# A minibinder for the Moraxella tail assembly chaperone

The surface covered by the binder on this Moraxella tail assembly chaperone was a largely hydrophobic patch, formed by several helices and their adjoining loops and bordered by acidic side chains. The starting design, a helical minibinder of 67 residues, laid its first helix across the patch and its third along one edge. All structures and outcomes here were computed, and none was measured in the laboratory.

Target sequence: MAKTLTDDELAQLERQEQEQAQAKQTQNEPDYAQDLSILFPNQSLLIGGKTVKLKEYAFVEWLALRQTYAPFIAKFTALMTASDDVLVDDVLAFFEDEFADLKGLLLASLDEPADFLDSLTLTEMESLMLGWWQVNKHFFMKSVVRAVRKNQTKSQSAGA

Starting binder sequence: SSPERALFRGKLSLFFYVVRGALRGMERAIRELEELAARSDVSPETREAVRELIRRARIVLERRRRQ

The two are predicted to dock like this:
């Protein structure tokens, strides 16, 4: 605002600001979900020269996985919501600490035998974990997003 | 400090900023990815993946700015 606005111009600006605020408030869950699907589409991977396909879990399959791996999902959600700056090393350390559960989640997304994972190098395993996340992130999104929004509501002045 | 780990960090950062609606965080993450794409030790495949992520992140940022 470089100069004095007329009453009409101020009224228009205020209406535009209210309309933007209303659109933000009436926004449903789809806003970030569509953005995430644009950022992270599904993909195939090369692991040790082999093309490896990761599949999105079928709905019924996910219902069983969600129950079986509920402690893993809860711990991952807590990690992702503990601070604004989650380090990749913390995520990798978590995956290593919780690998018994993660292995089951990875194998459920693969069309490979269980011993496929046993021979992967660290770099190959990290690539697989990233691909698995890319394909199945939306199943985990609901708990993380819900927790993030809950923390934002409680912590209005989110620090620096 | 491998390029693949830097790419993974960039993806995780973008996920976090999109969920929180932190547009300045998204802008910073894009800038860091541009620096990653410029490194000489990045394989052609990884460089292409970084460029594609930047392109998609800019689409998302533009959508958010229109709202």
């Amino acid at each position: 605002m470089a100069k004095t606005l007329t009453d009409d111009e101020l009224a228009q600006l205020e209406r535009q600001e209210q309309e933007q605020a209303q659109a933000k408030q009436t926004q449903n869950e789809p806003d970030y979900a569509q953005d995430l699907s644009i950022l992270f589409p599904n993909q195939s991977l090369l692991i040790g020269g082999k093309t490896v396909k990761l599949k999105e879990y079928a709905f019924v399959e996910w219902l069983a996985l969600r129950q079986t791996y509920a402690p893993f999902i809860a711990k991952f959600t807590a990690l992702m919501t503990a601070s604004d700056d989650v380090l990749v090393d913390d995520v990798l350390a978590f995956f290593e600490d919780e690998f018994a559960d993660l292995k089951g989640l990875l194998l459920a997304s693969l069309d490979e035998p269980a011993d496929f994972l046993d021979s992967l190098t660290l770099t190959e395993m990290e690539s697989l974990m990233l691909g698995w996340w890319q394909v199945n992130k939306h199943f985990f999104m609901k708990s993380v997003v819900r927790a993030v929004r809950k923390n934002q509501t409680k912590s209005q002045s989110a620090g620096a | 400090s491998s390029p693949e780990r830097a790419l993974f960090r960039g993806k995780l950062s973008l996920f976090f900023y999109v969920v929180r609606g932190a547009l300045r965080g998204m802008e910073r993450a894009i800038r860091e990815l541009e620096e990653l794409a410029a490194r000489s030790d990045v394989s052609p495949e990884t460089r292409e993946a970084v460029r594609e992520l930047i392109r998609r992140a800019r689409i998302v940022l533009e959508r958010r700015r229109r709202q």

Each mutant was made from, and compared with, the incumbent, the best design up to that point. Edits always refer to the binder.

## 1. L14F + V19I

Predicted binding was stronger with L14F + V19I, and both edits were kept. In helix 1, F14 lay against target L39 as the leucine had. I19 retained the valine's contacts with target V145 and V148 and added a backbone hydrogen bond to target R149, while binder V18 lost touch with L39. The larger side chains may have covered the nonpolar surface more fully, but neither could be credited separately.

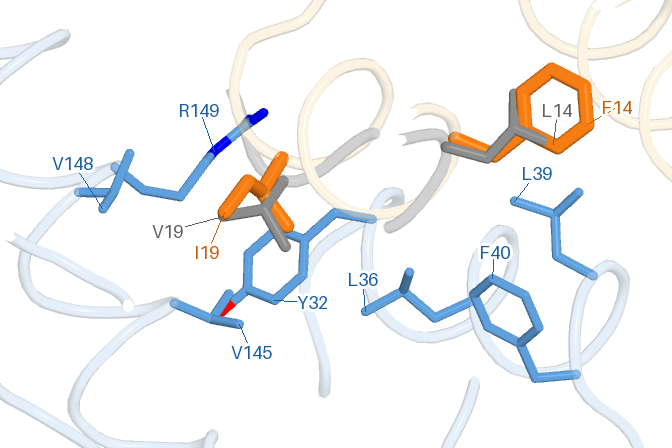
L14F and V19I near target L39, V145, V148 and R149, with old side chains in gray, new ones in orange and target residues in blue. The close-ups each come from a single predicted structure, whose polar contacts are dashed; the text follows the consensus of the predictions, so the two can differ.

## 2. A57I

A57I made predicted binding much weaker. The alanine in helix 3 had only grazed target L39, and with isoleucine there the binder could not be placed reliably. The site probably lacked room for a branched side chain.

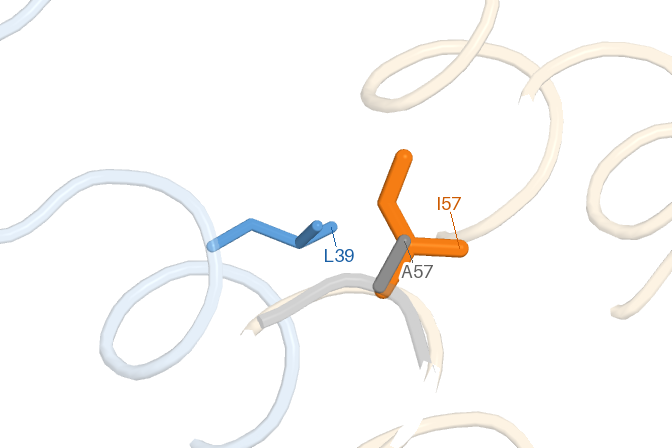
A57I beside target L39, with the mutant overlaid on the earlier design's pose.

## 3. F16I

With F16I, predicted binding strengthened, giving a new incumbent. This helix 1 position touched target M80 and V86 both before and after. Elsewhere, binder I19 reached target V144, and binder V18 left target Y32. A compact aliphatic side chain may have let the helix settle better than the ring had.

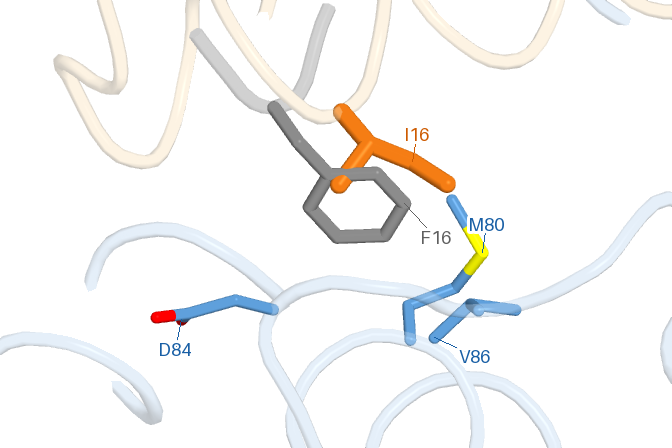
F16I with target M80, D84 and V86.

## 4. R9E

R9E weakened predicted binding sharply. In helix 1, R9 had rested on target V88 and formed a salt bridge with target D89. The mutant had no dependable pose, plausibly because glutamate replaced that attraction with repulsion.

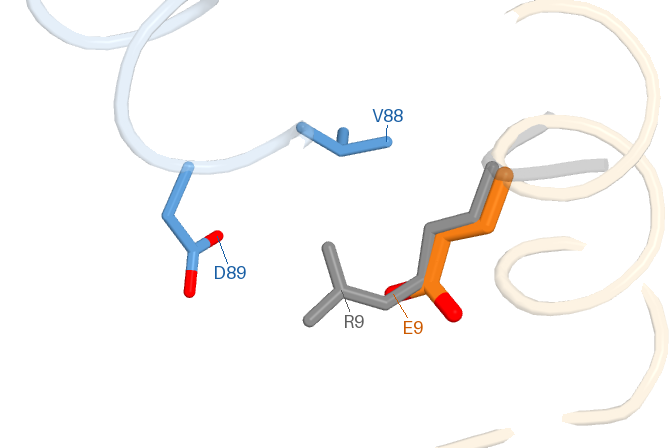
R9E with target V88 and D89.

## 5. L12M + I19V

The pair L12M + I19V gave weaker predicted binding. Both sat in helix 1, where M12 kept the leucine's contacts with target V88 and V91. V19 still touched target M141 but exchanged V144 for M80, and binder R20 gained a hydrogen bond to the backbone of target A82. Either methionine's flexibility or valine's smaller volume could have been the cost.

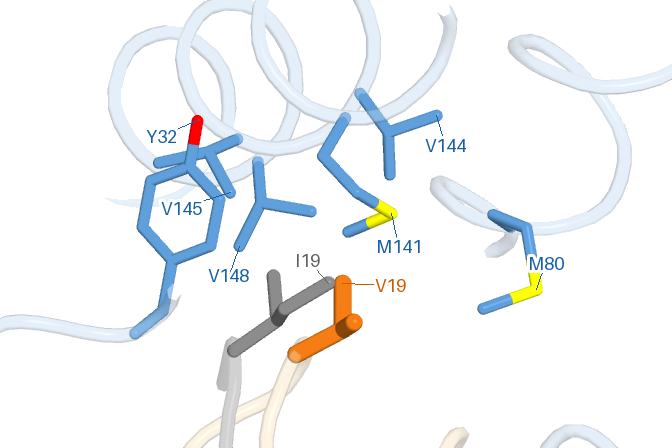
I19V among target M80, M141, V144, V145 and V148.

## 6. V60I

Predicted binding fell steeply with V60I. The valine in helix 3 had nestled against target D35, I38 and L39, whereas the mutant yielded no trustworthy complex. So large an effect from one extra carbon suggested a tight fit.

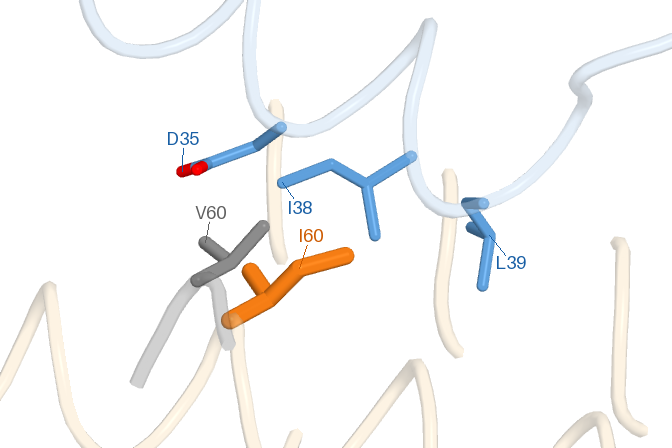
V60I against target D35, I38 and L39.

## 7. R5K + I19F

R5K + I19F left predicted binding about the same, and the incumbent stayed. Near the start of helix 1, R5 had formed salt bridges with target D89 and E126, but lysine made no lasting contact. F19 kept target M141 and traded V144 for M80, W133 and F140.

The pose shifted, bringing binder F15, V18 and Q67 into contact with target Q134, Y32 and D31, respectively. The added contacts may have offset the lost salt bridges, or both changes may have mattered little.

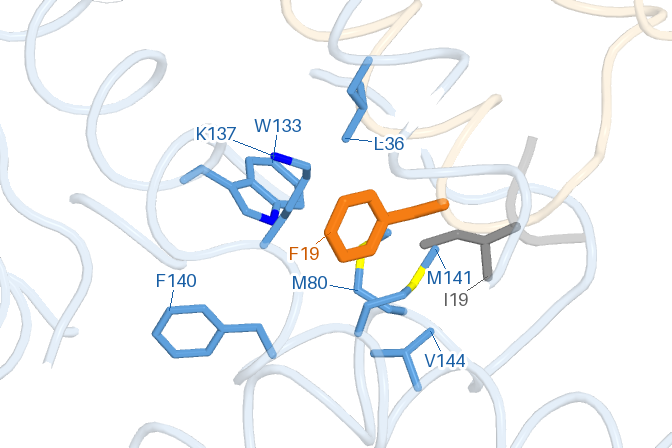
I19F among target M80, W133, F140, M141 and V144.

## 8. R63L

Much weaker predicted binding followed R63L. The helix 3 arginine had lain along target Q34 and I38 and paired with target D35. Leucine offered a nonpolar surface but no charge, a likely reason that no convincing pose emerged at this acidic edge.

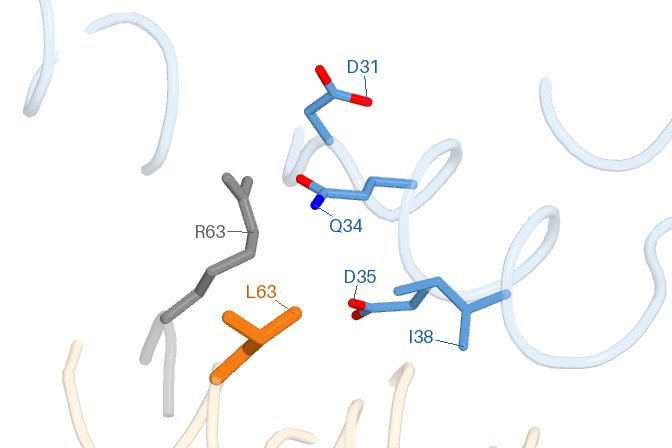
R63L with target D31, Q34, D35 and I38.

## 9. F8M

F8M weakened predicted binding. The helix 1 phenylalanine had covered target L130, while methionine lay against target E126 instead. Binder L12 picked up L130 and binder V18 regained target Y32, apparently without making up for the broad, rigid ring.

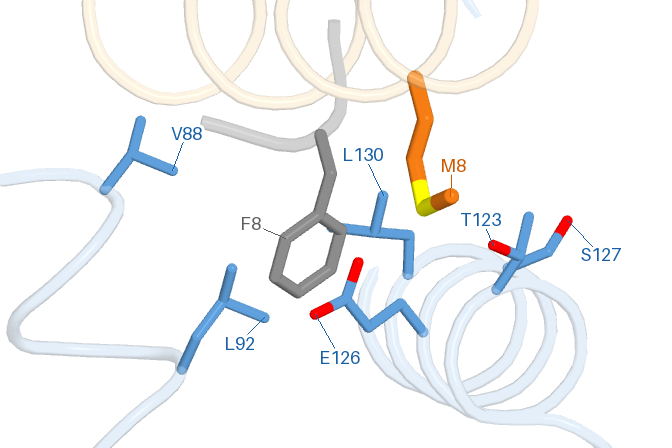
F8M near target L92, E126 and L130.

## 10. K11V + V18W

For K11V + V18W, predicted binding was far weaker. In helix 1, K11 had stretched over target F40 and L130, and V18 had met target L36 and L39. The mutant could not be positioned with confidence. Valine may have been too short at 11, or tryptophan too bulky at 18.

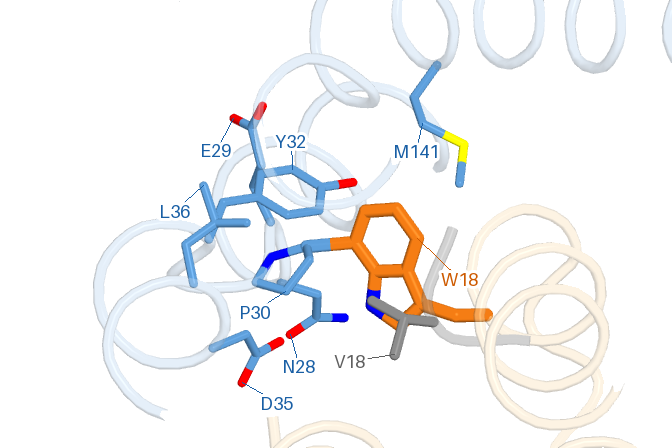
V18W near target Y32, D35 and L36.

## 11. K11R + R56Y

K11R + R56Y also produced much weaker predicted binding. R11 preserved the lysine's contacts with target F40 and L130. In helix 3, R56 had donated a hydrogen bond to the backbone of target I38 and leaned on I38, L39 and P41, but tyrosine merely touched I38. Binder I59 and R63 lost I38 too, which pointed to a loosening of helix 3.

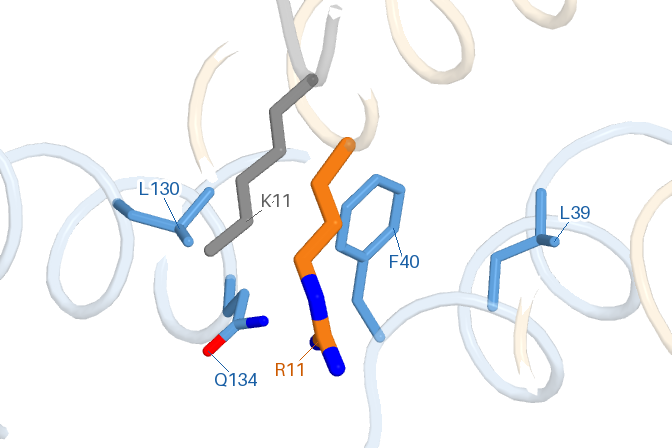
K11R with target F40, L130 and Q134.

## 12. R5Y + R56E

Predicted binding dropped heavily with R5Y + R56E, and no reliable pose remained. Tyrosine could not reproduce the helix 1 salt bridges to target D89 and E126, nor could glutamate donate the helix 3 hydrogen bond to target I38. Either loss could have contributed, though both mutants lacking R56 had now fared badly.

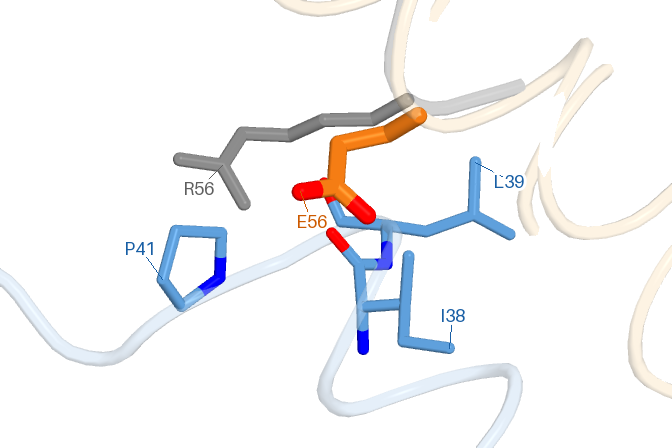
R56E near target I38, L39 and P41, with the mutant overlaid on the earlier design's pose.

## 13. R9L

R9L left predicted binding far weaker. Leucine might in principle have replaced the arginine's nonpolar contact with target V88, but not its salt bridge to target D89, and the binder's placement became uncertain. Together with R9E, this suggested that the position needed a positive charge, and that simply avoiding a negative one was insufficient.

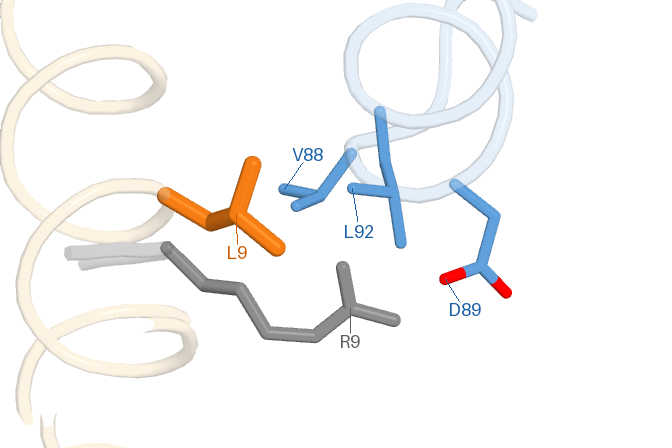
R9L with target V88, D89 and L92.

## 14. R5L + R20M

With R5L + R20M, predicted binding weakened greatly. The two helix 1 arginines had formed salt bridges, R5 with target D89 and E126, and R20 with target D84. The mutant found no credible pose. Removing positive charge opposite an acidic rim was a plausible cause, although each edit's share was unknown.

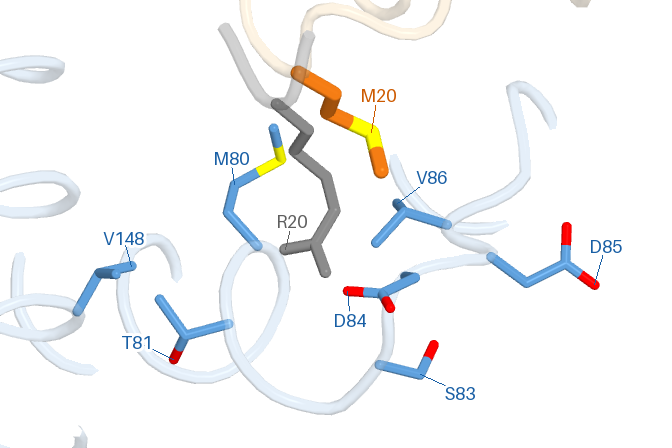
R20M near target M80, D84, D85 and V86.

## 15. K11R

On its own, K11R strengthened predicted binding and was carried forward. Arginine lay on target F40 and L130 as lysine had, perhaps fitting better through its longer reach and flat guanidinium group. Binder F15 gained target Q134, and the contact with target M80 passed from binder I16 to I19. Since mutant 11 had been built on the same incumbent, this result implicated R56Y in that decline.

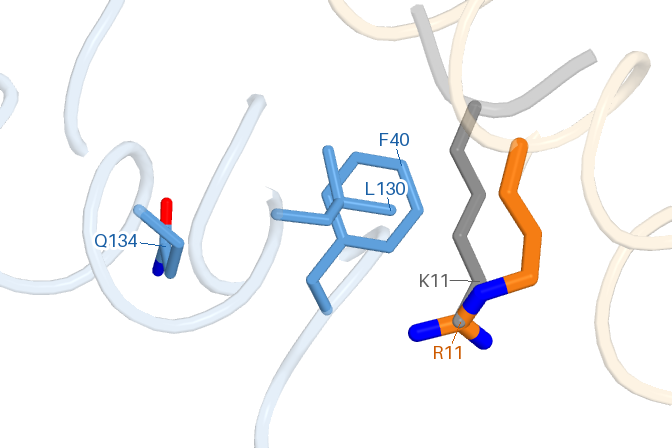
K11R with target F40, L130 and Q134.

## 16. R11Q + F15P + I16L

The combination R11Q + F15P + I16L made predicted binding much weaker. All three lay in helix 1, where R11 had touched target F40 and L130, and I16 had touched target V86, V88 and V91. F15 had been embedded among target L36, F40, L130, W133 and Q134. No dependable complex was obtained. Proline was the chief suspect, because it removed a central ring and tends to break helices, but it was never tried alone.

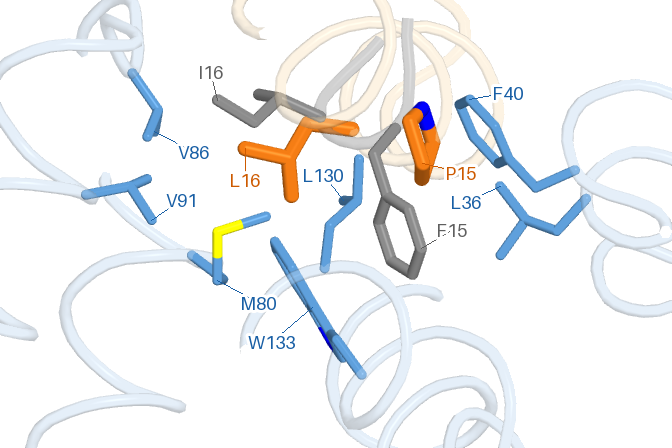
F15P and I16L near target L36, F40, V86, V91 and W133, with the mutant overlaid on the earlier design's pose.

## 17. F14L

Restoring the original leucine with F14L gave far weaker predicted binding. Either side chain touched target L39. Binder L12 lost target W133 and binder I19 lost target M80, while binder R20 came to rest on target D84. These modest rearrangements did not explain the size of the drop.

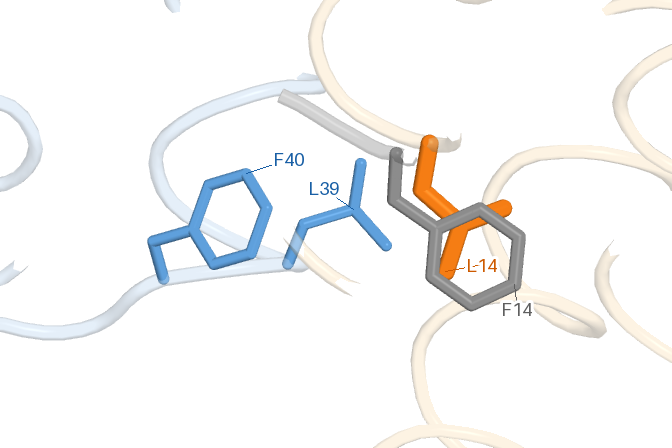
F14L beside target L39 and F40.

## 18. F14L + M26L + R64G

F14L + M26L + R64G gave stronger predicted binding, and all three edits were kept. L14 again touched target L39, and neither methionine nor leucine at 26, in helix 2, made a persistent target contact. Glycine at 64, in helix 3, gave up a salt bridge to target D35.

Elsewhere, binder I19 reached target F76, and binder R28 and R63 formed salt bridges with target D85 and D31, respectively. Binder R5 lost target E126, and binder F15 lost target Q134. Because F14L alone had been so costly, M26L, R64G or both evidently changed its effect, perhaps by adjusting how the helices sat together.

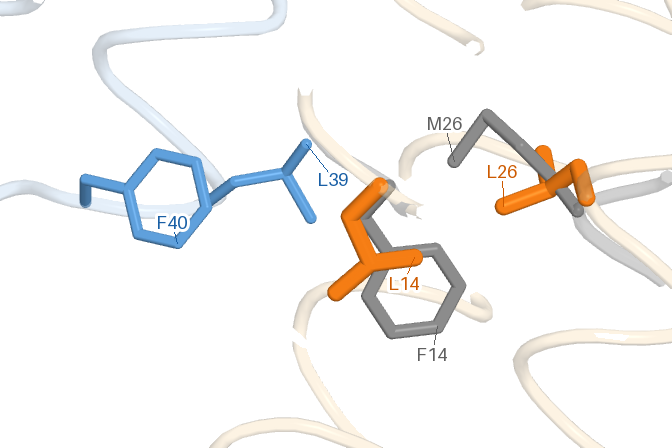
F14L and M26L, shown with target L39 and F40.

## The final design

Mutant 18 was the best design overall, with a confidently modelled interface and much stronger predicted binding than the start. It differed from the starting design by K11R + F16I + V19I + M26L + R64G.

Final binder sequence: SSPERALFRGRLSLFIYVIRGALRGLERAIRELEELAARSDVSPETREAVRELIRRARIVLERGRRQ

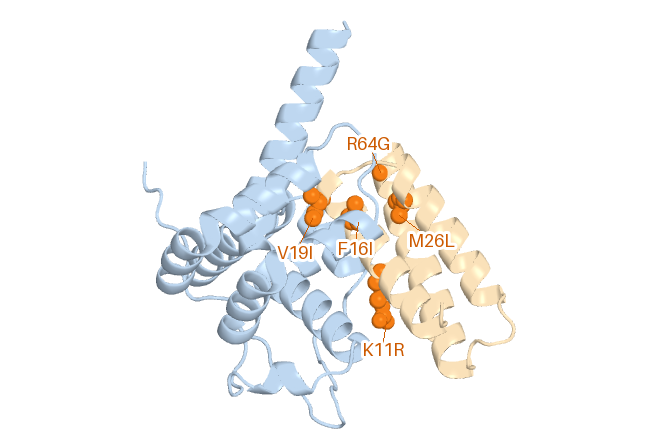
The whole final complex, with the target in pale blue, the binder in pale orange and side chains that differ from the start as orange spheres.

## What the target wanted from a binder

The predictions favored a hydrophobic face on an unbroken helix 1. In the final complex, binder F8 met target L92 and E126, L12 and I16 shared target V88 and V91, and F15 lay on target W133 and M141. Binder V18 covered target Y32 and L36, while I19 reached target F76, M80, M141 and V148. Single edits supported phenylalanine over methionine at 8 and isoleucine over phenylalanine at 16. The choice between leucine and phenylalanine at 14 depended on the rest of the binder.

Around that face, the predictions favored arginines. The clearest cases were binder R9 opposite target D89, R63 opposite target D31 and D35, and R11 over target F40 and L130. Binder R56, hydrogen-bonded to the backbone of target I38, also appeared important. Binder R20 bonded to the backbone of target M80 and D84, but was changed only alongside another edit. Not every salt bridge was needed, as the final design had none from positions 5 or 64.

Where helix 3 met target I38 and L39, the predictions favored small side chains, alanine at 57 and valine at 60. They argued against enlarging either one, removing the positive charge at 9 or 63, or replacing R56. With less certainty, since other edits came with them, they also disfavored proline at 15 and tryptophan at 18.